Scientist: A loop glutamate, paired with two binder arginines at once, marks this site on our target, a glycolipid-binding domain-containing protein from Bacillaceae.

The target is: MVVKVVWHNEELYGCEYLKLENKSENLVIQSTVIYVDEKKTNAHNVNYYVELDEHWRTKRFSINVDNIDSIELHTDGDGNWFNTDGESIYNLKGAIDIDISATPFSNSLPINRINWSINQIEHFHMVYISVPSLETKKVPQTYQYIRKEGELKYFKYRCYDYETIICVDSNGLVVDYPNAFSRIL

The starting minibinder is: GRYRRLMRREVELLEELASRGIEGFREAVARFKELARQAMEAGGGASPELRAELERARAVVARYSHLLARRGDPEAFRLRDEIQEVIAEMS

Computed backbone of the complex, before any changes:
């Protein structure tokens, strides 16, 4: 199974191409994000790769910015994170999913990993990765499954005092993230 | 008192955060600051209308804060953590 998605960035001049594939027991995501920064002083080419198990638990990810800076981390799926040297990253402990700043793809991770009932609320921490700096931080987030309309599902997403309702398709990939991202393909 | 001090600290942190963003974010914080001043002057007597306006202003600020973080600003979540600590201390 191969799924291709294109997102338009509503806040910056930019877009994203993402490919999702089944490879044996794993899901593999390969994506390219191109955008001009808010002050229009620079442009960025961000390539990321995410490897998930069949249950949408992250196994590892890597991000390359402008073919210059990169980060790669891996995890056991139980909240323990490691760099490429196998050293534990204790300040990320407890987070299961990643959140990459330049894309709505990360929202699919908790949505697809958890078996949701209507109105169910889940609180967790994400490994937040800022691009282009590649700094990481553990960030609390909340999701609530609101409703399903045909093949579309709606989740209330909250991060600190910010909240919005995100719409995803049958693959749990974002169709509409109000004022942030919209789906071309 | 303590509430006024914490509210002033929240505004100070929001102004620092907004200085890293676009003009609209600074304008949103200026609006929140004015409503916070009115709420502090009213004490426990703030009208339902003033409280509603303050909450709407906070939502606009929250949206700008989140978008600044989504754009990769390296200080955004650090400052947002400090702001959340101040808010938690007020409650």

Colleague: That is target Glu11, held by binder Arg63 and Arg71. Every structure and outcome here is computed, with nothing measured.

Scientist: In the first round, is R71V likely to gain or lose affinity?

Colleague: Likely to lose a great deal. Binder loop residue Arg71 forms salt bridges with target Glu11 and Glu38 and rests against target Leu12. Valine lacks its reach and charge, and no reliable pose emerges.

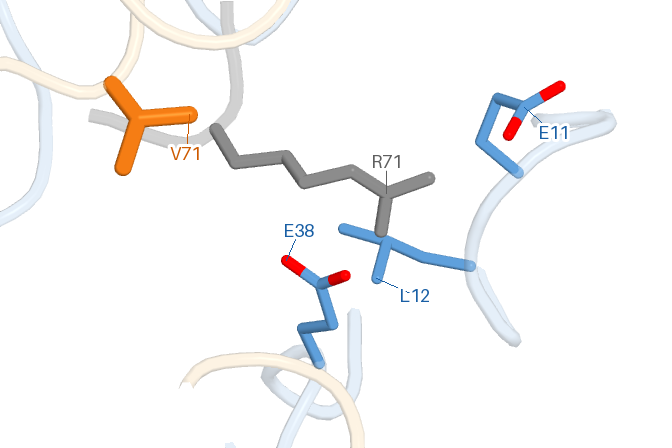
R71V overlaid on the earlier pose, with the old side chain gray, the new one orange, and target Glu11, Leu12 and Glu38 blue. These views use one predicted model apiece and draw its polar contacts as dashes; only those that persist from model to model count as bonds in the text.

Scientist: Is R71H harmful or helpful?

Colleague: Very harmful, by prediction. The binder finds no convincing placement. Histidine is short and mostly neutral, so both replacements suggest that the target's glutamates need a long, positive partner.

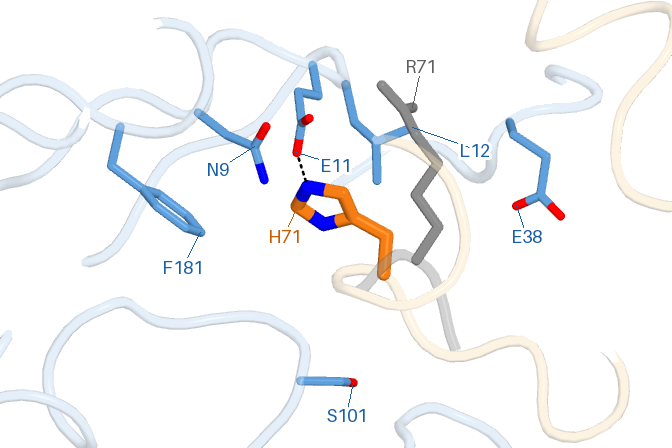
R71H with target Glu11, Leu12 and Glu38.

Scientist: Would A62K be a gain or a loss?

Colleague: A large predicted loss. Ala62, in the binder's third helix, nestles against target Asp161 and Tyr162. With lysine the docking is uncertain, perhaps because space matters more here than complementary charge.

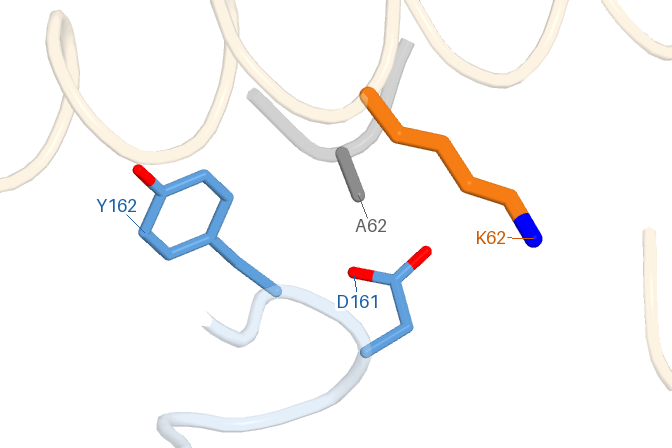
A62K with target Asp161 and Tyr162.

Scientist: Would A62P with D81R raise or lower binding?

Colleague: Lower it sharply, the predictions say, leaving no dependable pose. Proline may distort helix three. In helix four, binder Asp81 pairs with target Lys137 and hydrogen-bonds to target Tyr160, and arginine could repel that lysine. Neither mutation can be blamed alone.

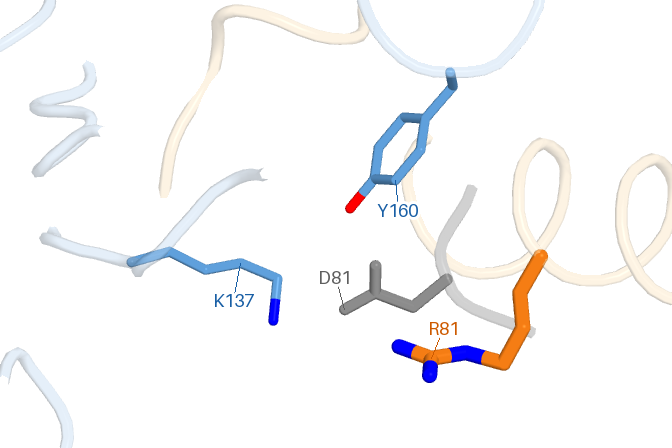
D81R overlaid on the earlier pose, with target Lys137 and Tyr160.

Scientist: Does Q84E raise binding?

Colleague: It doesn't; predicted binding falls steeply. Binder Gln84, in helix four, lies against target Tyr160. Glutamate gives no trustworthy complex, possibly because this spot needs a neutral amide able to donate hydrogen bonds.

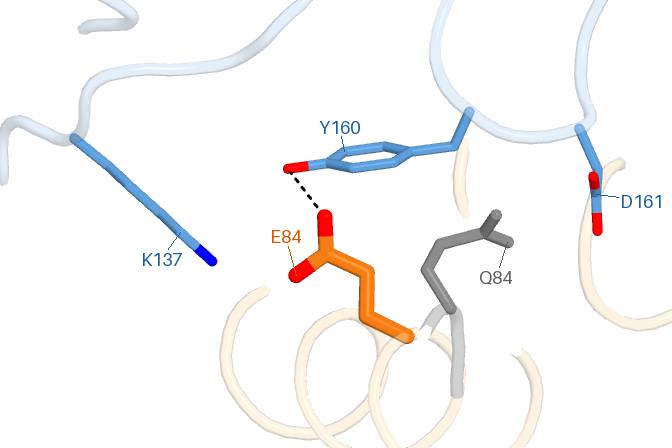
Q84E with target Lys137, Tyr160 and Asp161.

Scientist: Is R70A likely to gain or lose affinity?

Colleague: Likely to lose it. From helix three, binder Arg70 forms a salt bridge with target Asp99 and hydrogen-bonds to the target backbone at Ile100 and Thr103. Alanine manages only a backbone hydrogen bond with target Ser101, and losing that network probably explains the decline.

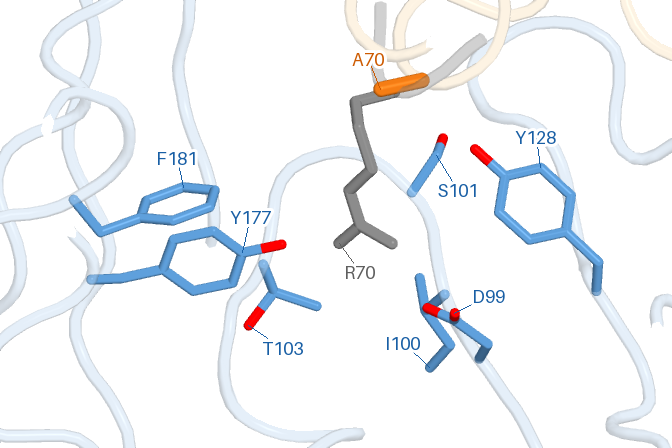
R70A with target Asp99, Ile100, Ser101 and Thr103.

Scientist: Does R63T help or harm?

Colleague: Neither, in the predictions. Threonine at this helix-three position gives up the salt bridge to target Glu11 and contact with target Asn179, but still touches target Tyr162. That bridge seems dispensable.

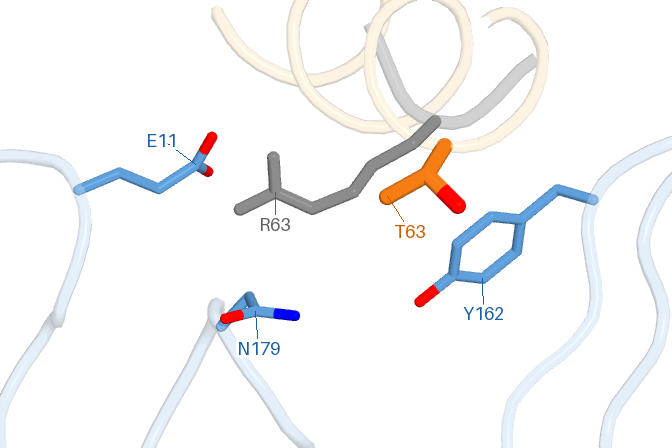
R63T with target Glu11, Tyr162 and Asn179.

Scientist: Is G72V a gain or a loss?

Colleague: A heavy computed loss. Binder loop residue Gly72 only grazes the target around Ser101 and Ser130, so its contacts don't explain why valine leaves the pose unresolved. The loop may need glycine's small size or backbone freedom.

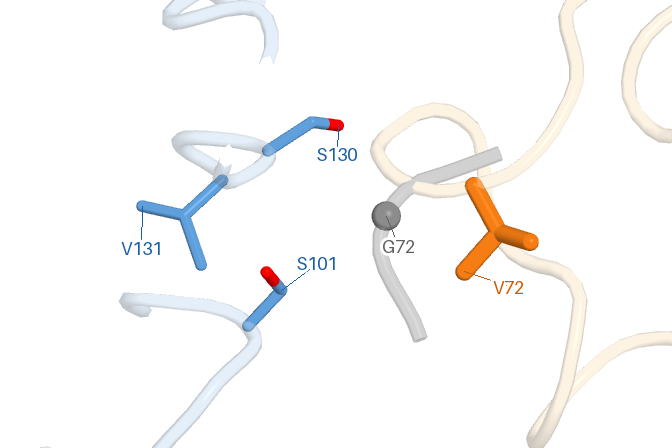
G72V overlaid on the earlier pose, with target Ser101, Ser130 and Val131.

Scientist: Against the start, still the best design so far, would L67R raise or lower binding?

Colleague: It is expected to raise it greatly. In helix three, binder Leu67 simply leans on target Glu11. Arginine adds a hydrogen bond to that residue's backbone and a salt bridge to target Glu38, plausibly suiting this acidic patch. Binder Arg70 also switches from target Asp99 to Glu11. L67R carries forward.

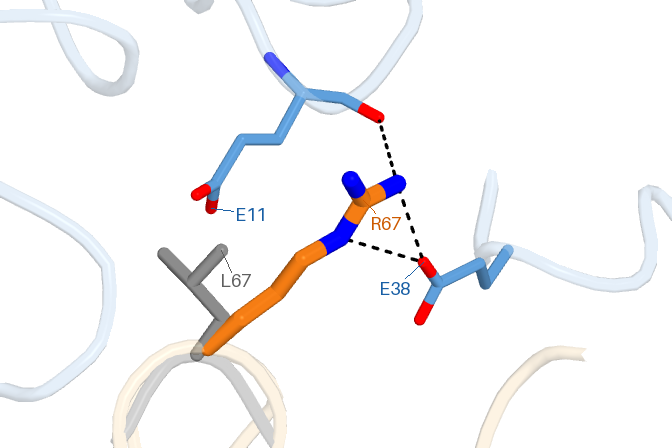
L67R with target Glu11 and Glu38.

Scientist: Does E10R with R67L raise binding?

Colleague: It does, as modelled, and both are kept. Restoring binder Leu67 removes arginine's extra bonds, while binder Arg10, in helix one, merely brushes target Asp161. Binder Arg58 gains a hydrogen bond to that aspartate's backbone, and binder Arg70 returns to target Asp99. Only E10R now differs from the start, so it accounts for the net gain, perhaps through more favorable charge near the acidic surface.

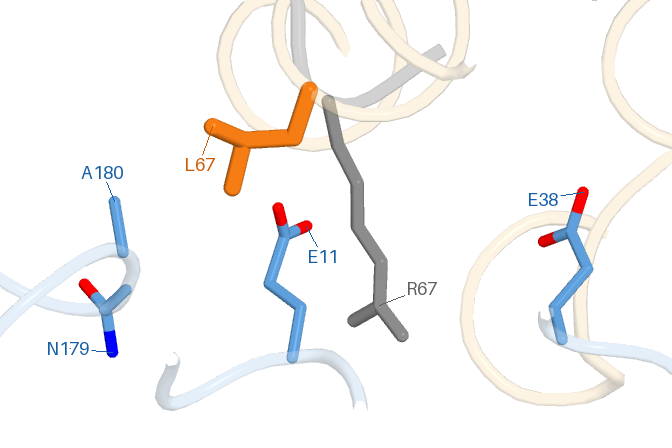
R67L with target Glu11, Glu38 and Asn179.

Scientist: Should Q84M gain or lose affinity?

Colleague: It is predicted to lose a lot. Binder Gln84 now hydrogen-bonds to both the side chain and backbone of target Asp161. Methionine, like glutamate, yields no credible pose, again suggesting that the amide matters.

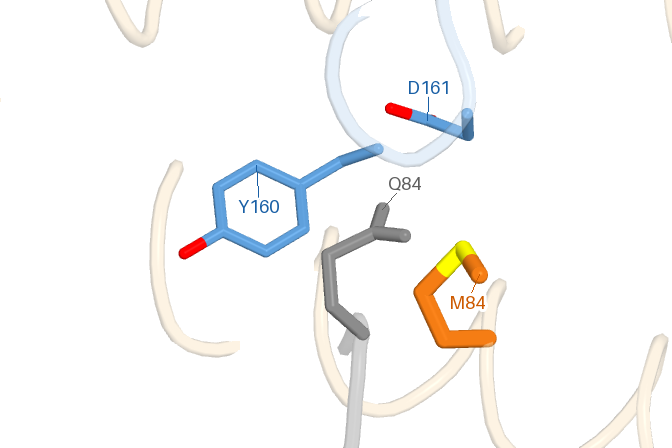
Q84M with target Tyr160 and Asp161.

Scientist: Is H66F with L67F harmful or helpful?

Colleague: Severely harmful, by prediction, with no settled placement. In helix three, binder His66 sits against target Tyr157, Cys159 and Tyr162 and hydrogen-bonds to target Tyr177. Phenylalanine cannot make that bond, and a second ring might crowd target Glu11. This round cannot separate the effects.

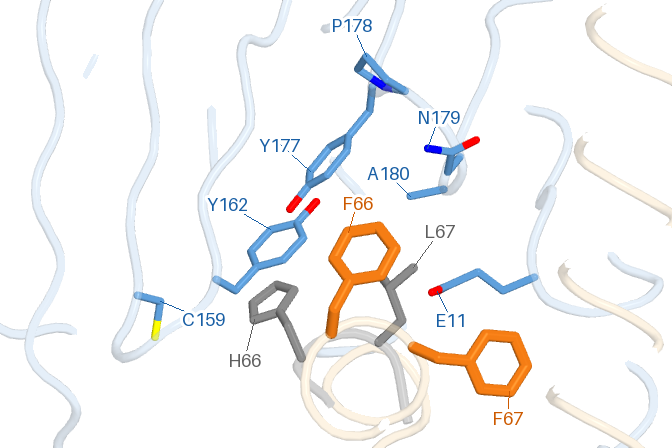
H66F and L67F with target Glu11, Cys159, Tyr162 and Tyr177.

Scientist: Would D81S be a gain or a loss?

Colleague: Neither one, as computed, and it isn't kept. Serine loses the salt bridge to target Lys137 and scarcely reaches target Tyr160, so that bridge appears to contribute little.

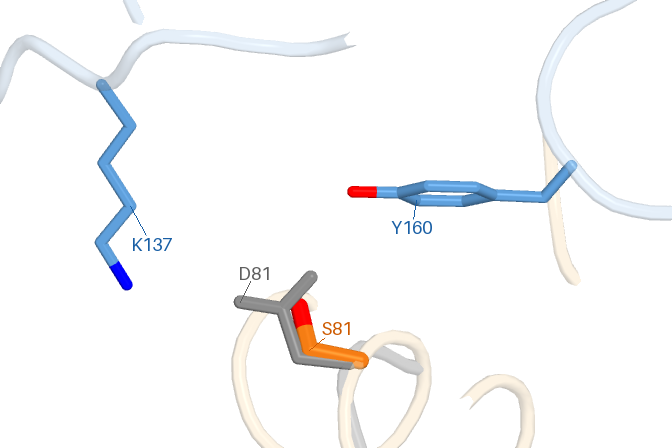
D81S with target Lys137 and Tyr160.

Scientist: Relative to the best design so far, would F77E raise or lower binding?

Colleague: Raise it, the predictions say, and it carries forward. Binder Phe77, in helix four, lies against target Tyr128 and Lys137. Glutamate instead forms a salt bridge with that lysine and a hydrogen bond with target Ser130, apparently a better match for these polar neighbors.

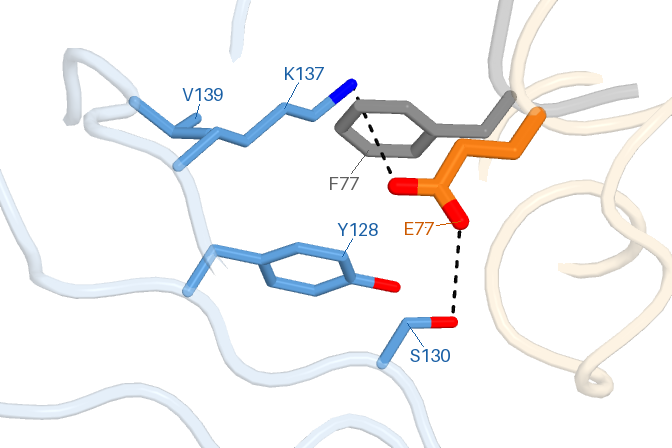
F77E with target Tyr128, Ser130 and Lys137.

Scientist: Does R80Y raise binding?

Colleague: It doesn't; modelled binding is flat, so binder Arg80 stays in helix four. Both side chains contact target Tyr160. Tyrosine removes a positive charge near target Lys137, but binder Arg58 loses its salt bridge to target Asp161, so the effects may cancel.

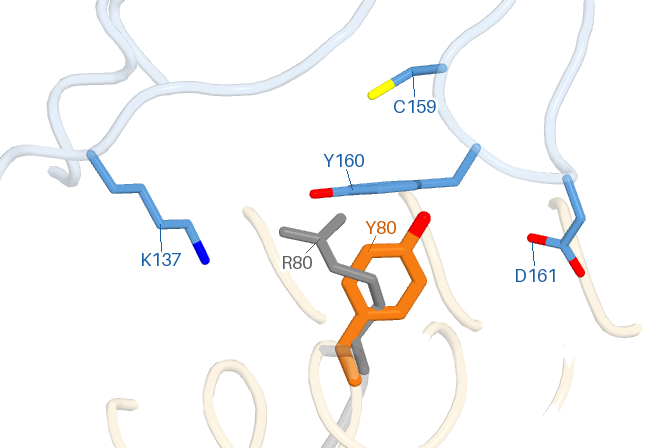
R80Y with target Lys137, Tyr160 and Asp161.

Scientist: Is I22P likely to gain or lose affinity?

Colleague: Likely to lose much of it. Binder loop residue Ile22 hardly meets target Glu38, so contacts don't explain why the pose becomes unreliable. Proline may force an unsuitable loop shape.

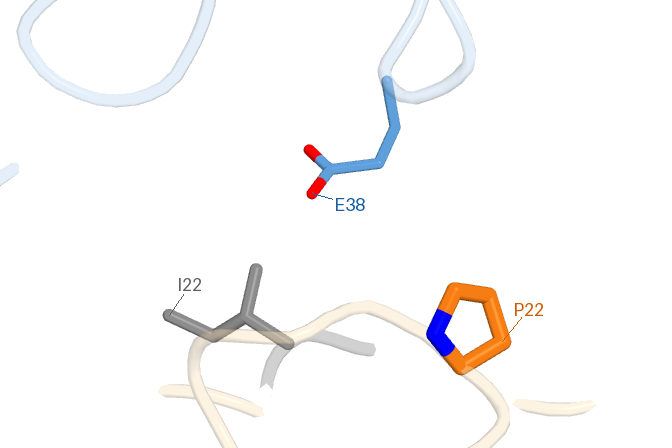
I22P overlaid on the earlier pose, with target Glu38.

Scientist: Which design is best overall?

Colleague: The one carrying E10R and F77E, predicted to bind far better than the start, with a confidently modelled interface.

Its sequence is: GRYRRLMRRRVELLEELASRGIEGFREAVARFKELARQAMEAGGGASPELRAELERARAVVARYSHLLARRGDPEAERLRDEIQEVIAEMS

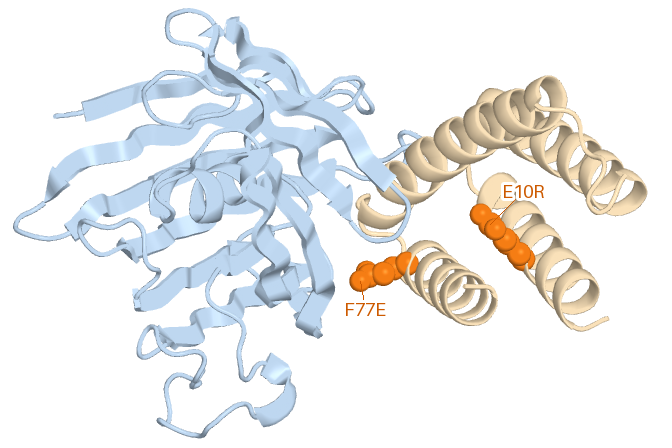
The final complex, with the target pale blue, the binder pale orange, and the E10R and F77E side chains as orange spheres.

Scientist: What does this target want from a binder?

Colleague: The predictions favor long, positive side chains facing its acids: binder Arg71 for target Glu11 and Glu38, binder Arg70 for target Asp99, and binder Arg10 and Arg58 near target Asp161. They also favor a glutamate at binder position 77 for target Ser130 and Lys137, and an amide at position 84 for target Asp161. Beside target Tyr162, they support the binder's small Ala62 and, less certainly, His66.

Binder positions 63, 80 and 81 each tolerate a substitution, so not every salt bridge needs preserving. The predictions argue against shortening binder Arg70 or Arg71, replacing its Gln84, enlarging its Ala62 or Gly72, or putting proline at position 22.